# Exploring a minibinder against a putative pre-16S rRNA nuclease

The target is the putative pre-16S rRNA nuclease of *Pseudomonas aeruginosa*.

Target sequence: MASDKPLRLLLGFDYGTRQIGVAVGQAVTGQARELCVLKAQNGVPDWNRVEALIKEWQPDAIVVGLPLNMDGSPSEMSERAEKFGRRLNGRFNLPVFTHDERLTTYAAKGERLAQGQRDGYRERPVDALAAALLLEGWLAEHPD

Starting binder: REEIYRLWRRHFGEDGSIAASFFVPLFTDEELKSAIEEMRKRGISGPREINDFLYELYEEKNR

This is the structural model for those sequences.
């Protein structure tokens, strides 16, 4: 069953057990922007903050990154990311897609190494940048 | 262009500026200032509404 209307705005999530990067994407321009980083405890964010983002941006769909192993097999983290996507769908009744993070994760990791990311900067744009990059990757693969 | 982003932030906040940023390169400064005034007249303030307004304006421009 195809979408009743073209997607315009999407939220993207770079899932992690301690931090979740968030971005917003615009389907017409194919671009995404960093929004924020959510703190999480054992993979559980403050769902009130997630709800607030959804109410404010009213996305048409959500993309969650899948941190697969480099050989493409599921990892523990990718399974948690898929569960997170199911919770987003269940709580907010929005379509949730997944996107292979392997290329995106590599780029974000490279930037972290170049910047020496290591301490107290837990809400750094890098995690939100990773969400923006994965969302742009998804949009590039789904231009309609 | 930095002045335009500051103007958007002033009128619509950080999220409004982010919503507009997708379309800022696609419009002239005068078009953007005119859009701000029209959205203010209509009471448009949320980032989704701003995106929708600029999207529709972009579609009109590129018909």
């Amino acid at each position: 069953m195809a979408s009743d209307k073209p997607l315009r705005l999407l939220l993207g999530f770079d899932y992690g057990t301690r931090q979740i990067g968030v971005a917003v994407g615009q389907a017409v321009t194919g671009q995404a922007r960093e929004l924020c980083v959510l703190k999480a405890q054992n993979g559980v964010p403050d769902w009130n903050r997630v709800e607030a983002l959804i109410k404010e941006w009213q996305p048409d769909a959500i993309v969650v990154g899948l941190p697969l192993n480099m050989d493409g097999s599921p990892s523990e983290m990718s399974e948690r990311a898929e569960k997170f996507g199911r919770r987003l769908n269940g709580r907010f009744n929005l379509p949730v897609f997944t996107h292979d993070e392997r290329l995106t994760t590599y780029a974000a990791k490279g930037e972290r190494l170049a910047q020496g990311q290591r301490d107290g900067y837990r809400e750094r744009p890098v995690d939100a940048l990773a969400a923006a990059l994965l969302l742009e990757g998804w949009l590039a693969e789904h231009p309609d | 262009r930095e002045e335009i982003y500051r103007l958007w932030r002033r009128h619509f906040g950080e999220d409004g500026s982010i919503a507009a940023s997708f379309f800022v390169p696609l419009f002239t400064d005068e078009e953007l200032k005119s859009a701000i005034e029209e959205m203010r007249k209509r009471g448009i303030s949320g980032p989704r509404e701003i995106n929708d307004f600029l999207y529709e304006l972009y579609e009109e421009k590129n018909r």

Nothing here is measured: all structures and outcomes are computed predictions.

## Round 1: lysine in place of Arg42, threonine in place of Ser45, asparagine in place of Asp52

Of these binder residues, only Asp52 holds the target, through a salt bridge to its Arg8. If this variant were made, would it lose grip?

Yes, its predicted grip loosens. Asn52 only grazes target Arg8, suggesting that the negative charge matters. The starting design remains the reference, the best so far, on which each round builds.

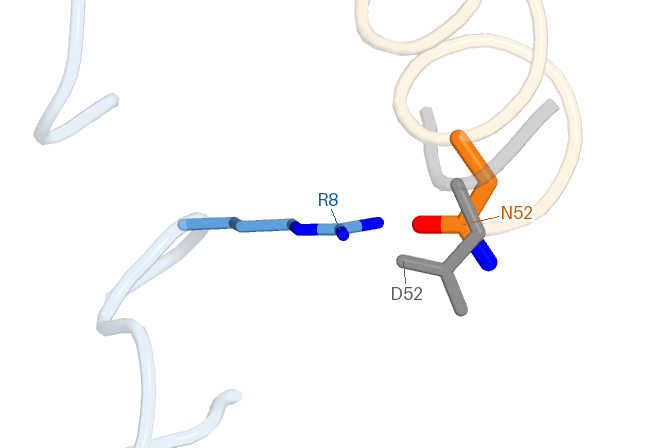
Asparagine in place of Asp52 beside target Arg8, with the old side chain gray, the new one orange and the target blue. The close-ups each come from a single predicted structure, whose polar contacts are dashed; the description keeps to bonds found in a majority of the models.

## Round 2: valine in place of Asp15, tyrosine in place of Ser21, aspartate in place of Phe22

The binder's Asp15 touches target Glu56 and Trp57, Ser21 hydrogen-bonds to target Arg33, and Phe22 lies across the target strands at Val24–Gln26 and Gln31–Arg33. How is binding affected?

Negatively, the prediction says. Val15 keeps similar packing, Tyr21 reaches target Asp119 and Tyr121, and Asp22 forms a salt bridge with target Arg33. These gains probably cannot replace the ring's broad packing.

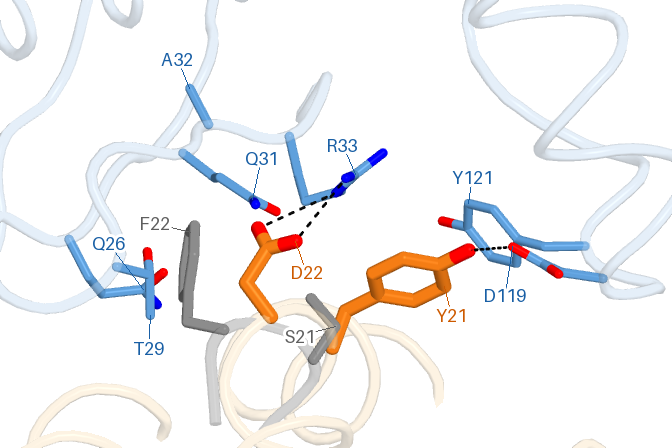
Aspartate in place of Phe22 and tyrosine in place of Ser21, with target Arg33, Asp119 and Tyr121.

## Round 3: tyrosine in place of Ile18 and Asn51, asparagine in place of Leu26, isoleucine in place of Pro47

The binder's Ile18 and Pro47 both pack against target Trp57, Leu26 brushes target Thr29, and Asn51 meets target Leu9 and Gln26. Is this variant a stronger binder?

No, it is predicted to be weaker. Both tyrosines add contacts, but binder Asp15 leaves target Glu56 and Trp57. The extra bulk may disturb the fit.

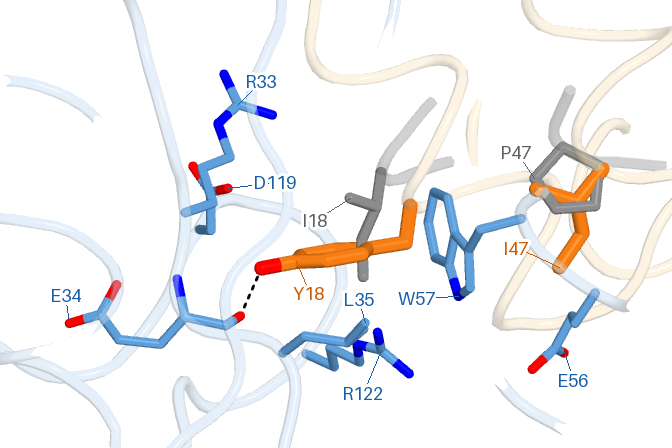
Tyrosine in place of Ile18 and isoleucine in place of Pro47, with target Arg33, Glu56 and Trp57.

## Round 4: methionine in place of Trp8, valine in place of Ala19, glutamine in place of Phe22, phenylalanine in place of Leu54

The binder's Ala19 touches target Trp57 and Phe22 covers the strands, while the others lack steady contacts. Is binding tightened or loosened?

Loosened, by the look of the prediction. Val19 adds a backbone hydrogen bond to target Gln26, but Gln22 reaches only target Gln26 and Arg33. Reduced packing is a plausible cause.

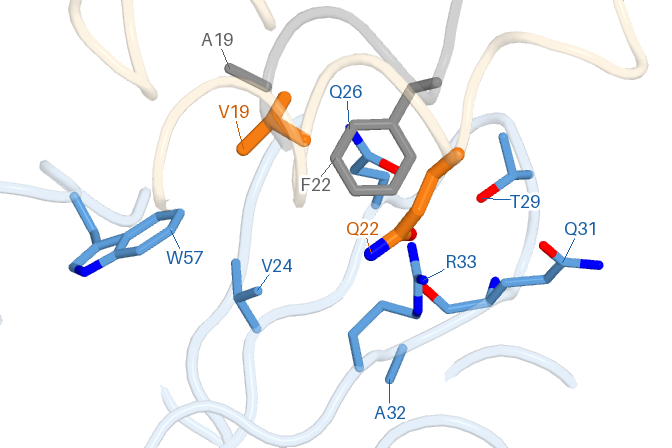
Glutamine in place of Phe22 and valine in place of Ala19, with target Gln26, Arg33 and Trp57.

## Round 5: histidine in place of Asp15, threonine in place of Phe22, tyrosine in place of Arg48

The binder's Asp15 touches the target helix, Phe22 covers the strands, and Arg48 bonds to target Gln58 and Asp60. Would this variant lose grip?

Yes, its computed grip loosens greatly, and no reliable placement emerges. Losing the ring and a salt bridge together may be too much.

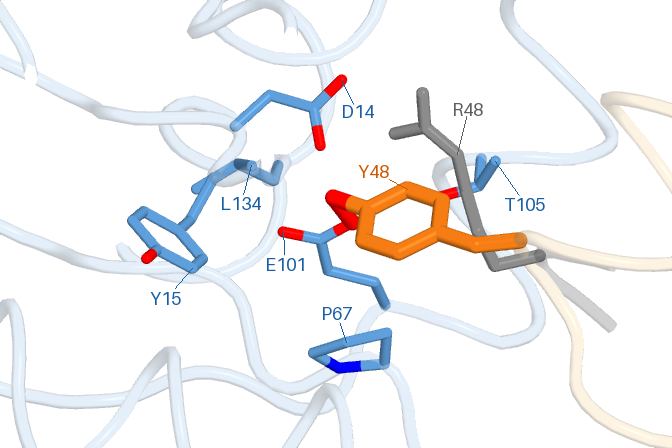
Tyrosine in place of Arg48, with the old binder overlaid and target Asp14, Tyr15 and Glu101 drawn.

## Round 6: valine in place of Ser17, glutamine in place of Phe22, asparagine in place of Asp29, lysine in place of Arg42

Among these binder residues, only Phe22 steadily touches the target, along its strands. How is binding affected?

Very negatively, as modelled. Val17 meets target Tyr121, and Gln22 hydrogen-bonds to the target backbone at Gly25 and Gln26. Polar groups must shed water to form such bonds, so these may repay less than burying a ring.

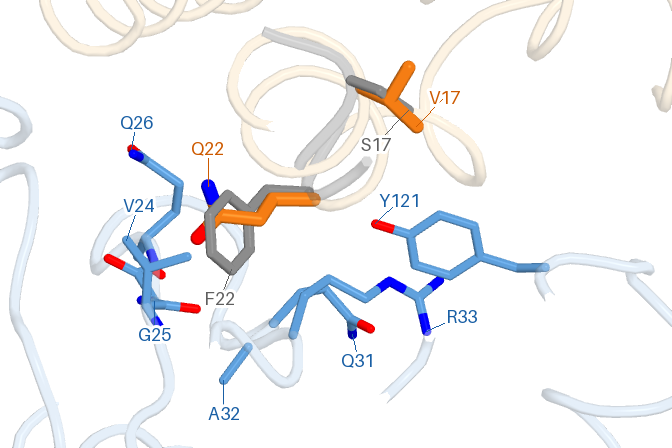
Glutamine in place of Phe22 and valine in place of Ser17, with target Gly25, Gln26 and Tyr121.

## Round 7: threonine in place of Ile18, isoleucine in place of Ala19 and Phe22

The binder's Ile18 and Ala19 share target Trp57, and Ile18 and Phe22 both touch the strands. Is this variant a stronger binder?

No, it is expected to bind about as well, and the reference stays. Ile22 rests against target Val24, Gln26 and Arg33. Staying hydrophobic may suffice, though new salt bridges to target Arg118 and Asp119 could be compensating.

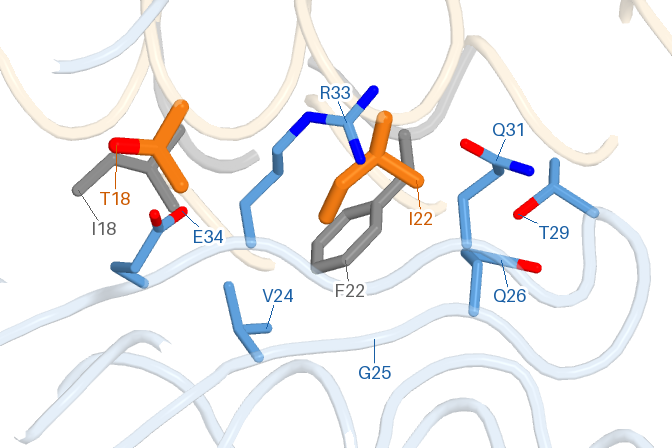
Isoleucine in place of Phe22 and threonine in place of Ile18, with target Val24, Gln26 and Arg33.

## Round 8: lysine in place of Arg1, serine in place of Asp15, tyrosine in place of Lys33, valine in place of Ile50

Here only binder Asp15 contacts the target, at Trp57 and the similarly negative Glu56. Is binding tightened or loosened?

Slightly tightened, in the prediction, and all four mutations enter the reference. Ser15 keeps target Trp57 and hydrogen-bonds to target Glu56. Trading repulsion for a bond is a likely reason, although that mutation is not tested alone.

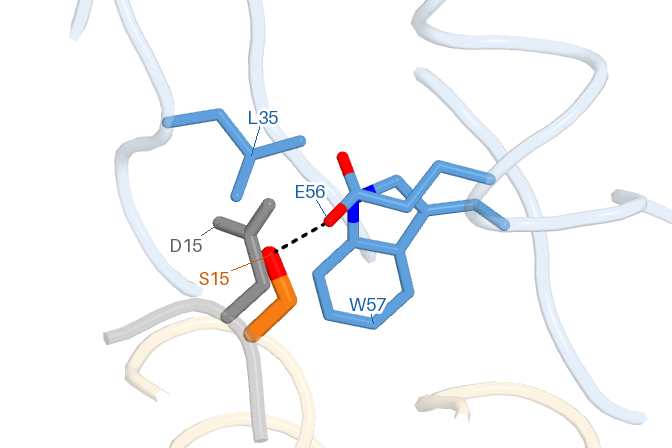
Serine in place of Asp15, with target Leu35, Glu56 and Trp57.

## Round 9: aspartate in place of Ser15, glutamine in place of Phe22, arginine in place of Tyr33, isoleucine in place of Val50

The binder's Ser15 bonds to target Glu56 and Phe22 spans the strands, while the others have no steady partner. Would this variant lose grip?

Yes, its predicted grip loosens sharply. Asp15 brings like charges together again, and Gln22 hydrogen-bonds to target Val24 and Gln26 but packs less widely. The starting design tolerates Asp15 and Ile50, so the lost ring is the main suspect.

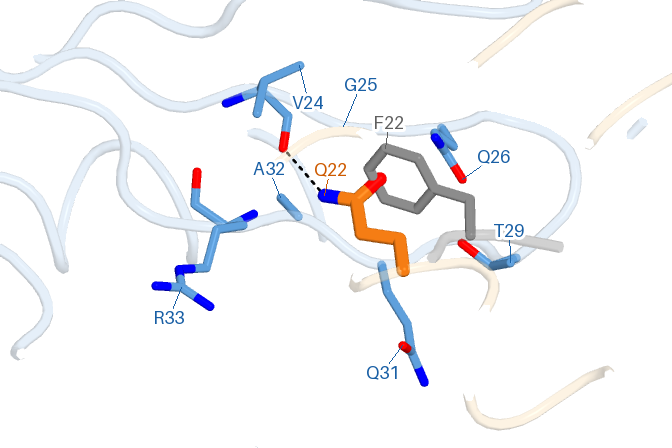
Glutamine in place of Phe22, with target Val24, Gln26 and Arg33.

## Round 10: lysine in place of Phe23, leucine in place of Arg48, tyrosine in place of Asn51, tryptophan in place of Asp52

The binder's Phe23 and Asn51 meet target Gln26, while Arg48 and Asp52 pair with target Asp60 and Arg8, respectively. How is binding affected?

Very negatively, by computation, and the binder's position becomes uncertain. Removing both charge pairs probably contributes.

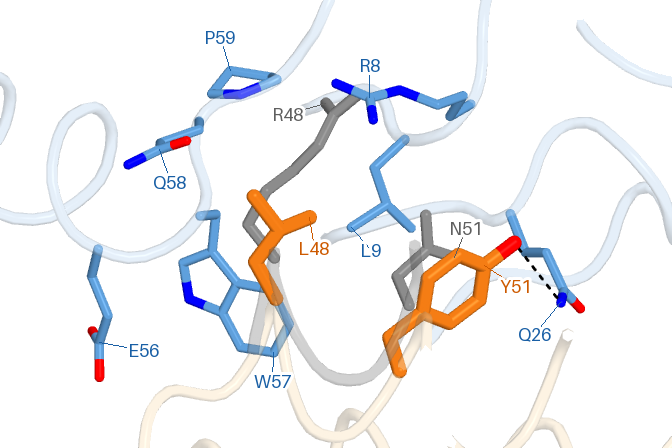
Leucine in place of Arg48 and tyrosine in place of Asn51, with target Arg8, Gln26 and Gln58.

## Round 11: aspartate in place of Phe22, glutamine in place of Phe23, tyrosine in place of Arg48, tryptophan in place of Glu56

Both binder phenylalanines touch target Gln26, binder Arg48 pairs with target Asp60, and binder Glu56 with target Arg8. Is this variant a stronger binder?

No, it is predicted to be far weaker, with no trustworthy arrangement. Hydrophobic packing and charge pairing presumably suffer together.

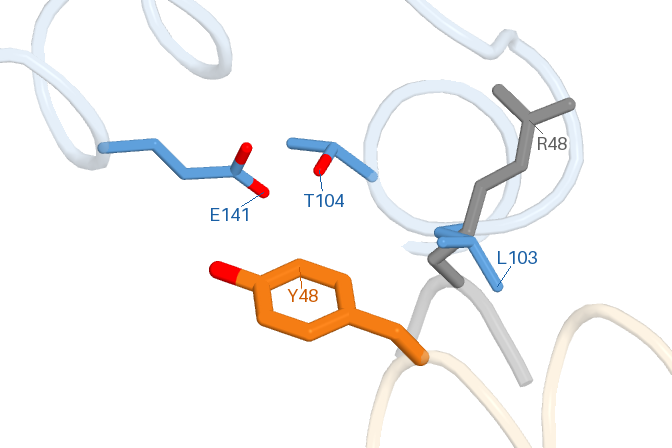
Tyrosine in place of Arg48, with the old binder overlaid and target Leu103, Thr104 and Glu141 drawn.

## Round 12: tyrosine in place of Phe22, lysine in place of Pro47, threonine in place of Tyr55, isoleucine in place of Glu56

The binder's Phe22 covers the strands, Pro47 touches the target helix, and its Tyr55 and Glu56 engage target Arg8. Is binding tightened or loosened?

Greatly loosened, as modelled. The binder finds no dependable placement, so the effect of tyrosine's added hydroxyl cannot be separated from the other changes.

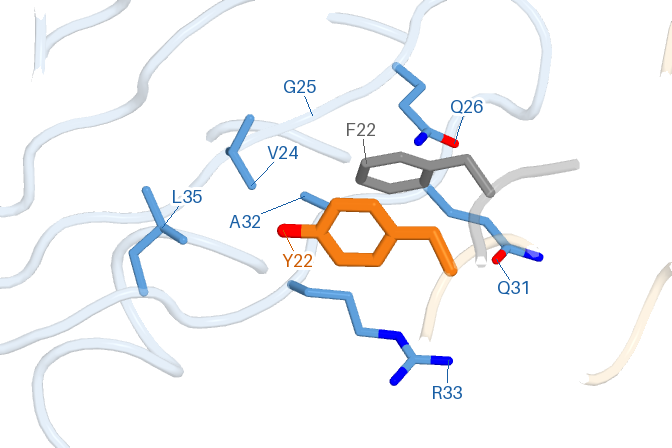
Tyrosine in place of Phe22, with target Val24, Gln26 and Arg33.

## Round 13: phenylalanine in place of His11, serine in place of Asn51, aspartate in place of Glu56, lysine in place of Glu59

Binder Asn51 touches target Leu9 and bonds to target Gln26, and binder Glu56 pairs with target Arg8. The others lack steady contacts. Would this variant lose grip?

No, its predicted grip tightens slightly, and it becomes the reference. The shorter Ser51 and Asp56 keep the same interactions, so contacts do not explain the gain.

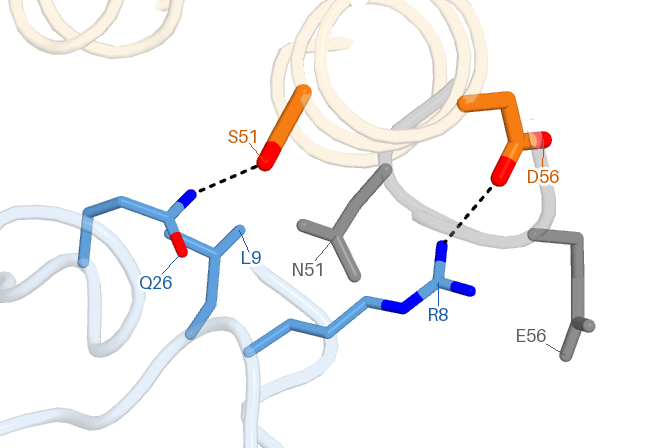
Serine in place of Asn51 and aspartate in place of binder Glu56, with target Arg8, Leu9 and Gln26.

## Round 14: alanine in place of Ser17, leucine in place of Phe27, threonine in place of Ser45

None of these binder residues has a lasting target contact. How is binding affected?

It isn't, really, according to the prediction, and the reference stands. The replacements also stay off the target, though binder Ile18 regains target Leu35.

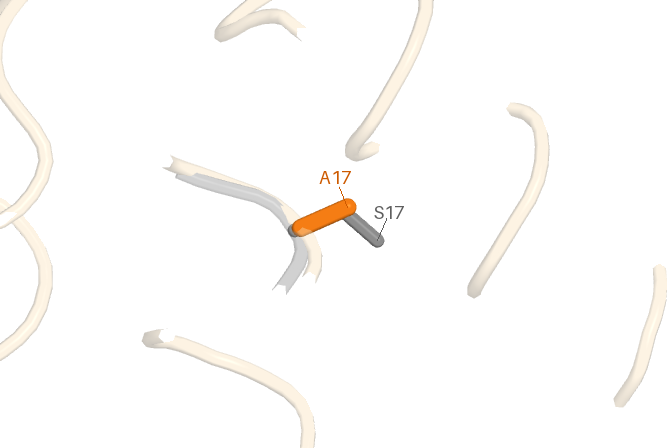
Alanine in place of Ser17, with no target residue near enough to draw.

## Round 15: phenylalanine in place of Glu14 and Pro47, lysine in place of Ser21, threonine in place of Phe22

The binder's Ser21 and Phe22 engage target Arg33, Pro47 touches the target helix, and Glu14 has no steady partner. Is this variant a stronger binder?

No, it is computed to be much weaker and cannot be placed reliably. The ring is gone, and Lys21 might repel target Arg33.

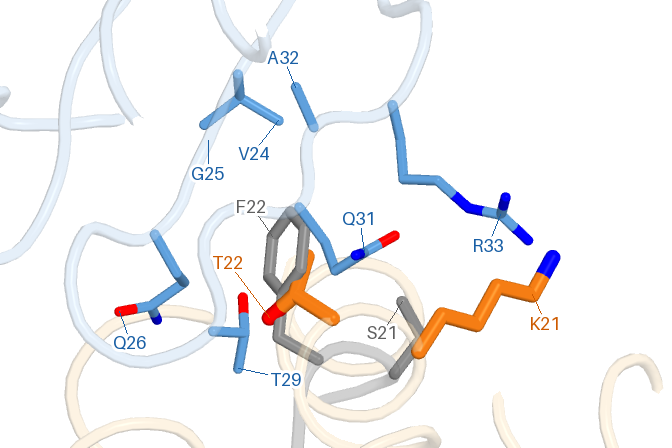
Threonine in place of Phe22 and lysine in place of Ser21, with target Gln26 and Arg33.

## Round 16: isoleucine in place of Glu14, glycine in place of Ile18, phenylalanine in place of Ala19, leucine in place of Phe23

The binder's Ile18 and Ala19 touch target Trp57, Phe23 touches target Gln26, and Glu14 makes no lasting contact. Is binding tightened or loosened?

Much loosened, by the look of the prediction, which leaves the pose uncertain. Glycine may destabilize the binder's helix, and Phe19 may crowd target Trp57.

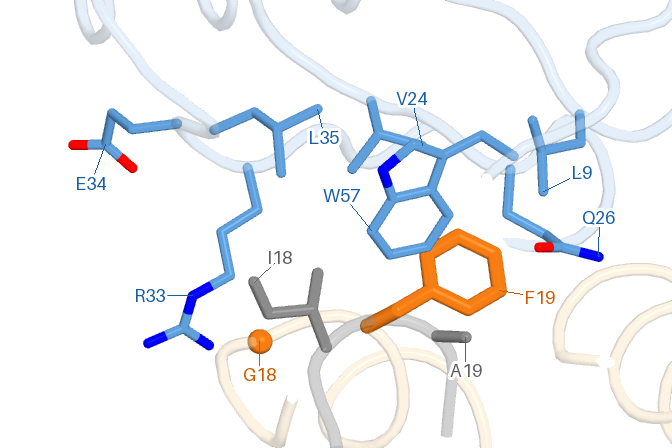
Phenylalanine in place of Ala19 and glycine in place of Ile18, with target Arg33, Leu35 and Trp57.

## Round 17: phenylalanine in place of Trp8, alanine in place of Ser17, threonine in place of Ser45

None of these binder residues steadily touches the target. Would this variant lose grip?

No, its predicted grip tightens, making it the reference. The new residues add no contacts to explain this. Ala17 and Thr45 bring no net gain in round 14, which hints at Phe8, though Leu27 could mask a benefit there.

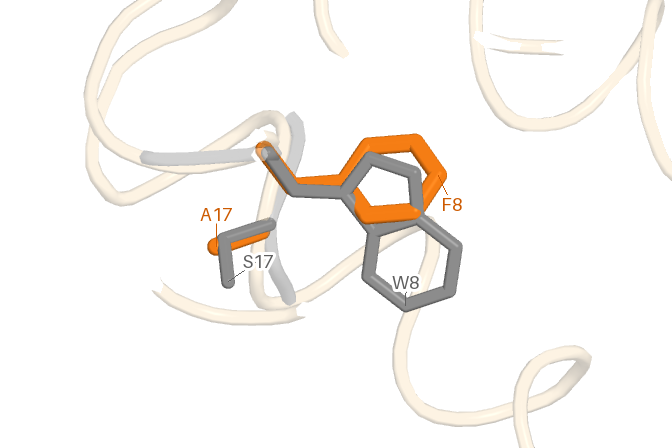
Phenylalanine in place of Trp8 and alanine in place of Ser17, with no target residue near enough to draw.

## What does this target want from a binder?

The best design combines the mutations of rounds 8, 13 and 17. It has a confidently modelled interface and is predicted to bind far better than the start.

Final binder: KEEIYRLFRRFFGESGAIAASFFVPLFTDEELYSAIEEMRKRGITGPREVSDFLYDLYKEKNR

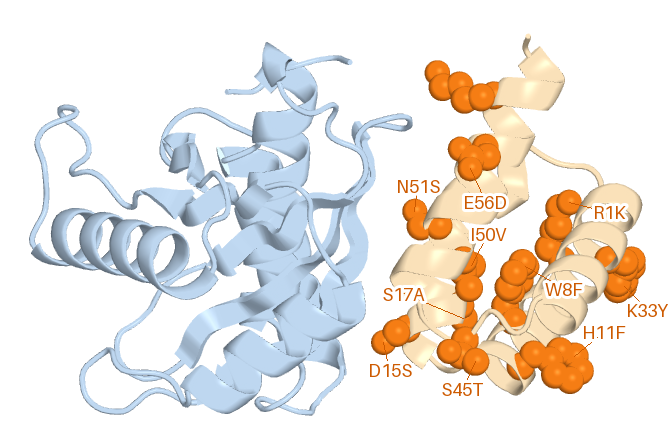
The final complex, with the target pale blue, the binder pale orange and side chains that differ from the start as orange spheres.

On the binder's second helix, the predictions favor a hydrophobic residue at position 22 across the target strands: phenylalanine, or possibly isoleucine. Around it, they favor Ile18 and Ala19 against target Trp57, Phe23 against target Gln26 and Val28, and small, neutral hydrogen-bonding residues at 15 and 21, facing target Glu56 and Arg33.

On the fourth helix, they favor acidic residues at 52 and 56 for target Arg8, arginine at 48 for target Asp60, and a small polar residue at 51 for target Gln26. Binder Pro47 packs against target Trp57, and binder Tyr55 and Tyr58 against target Val28.

Because mutations come in groups, the cautions are inferences. The predictions disfavor polar or charged side chains at binder position 22, tyrosine at 51, and the loss of charge at 48, 52 or 56.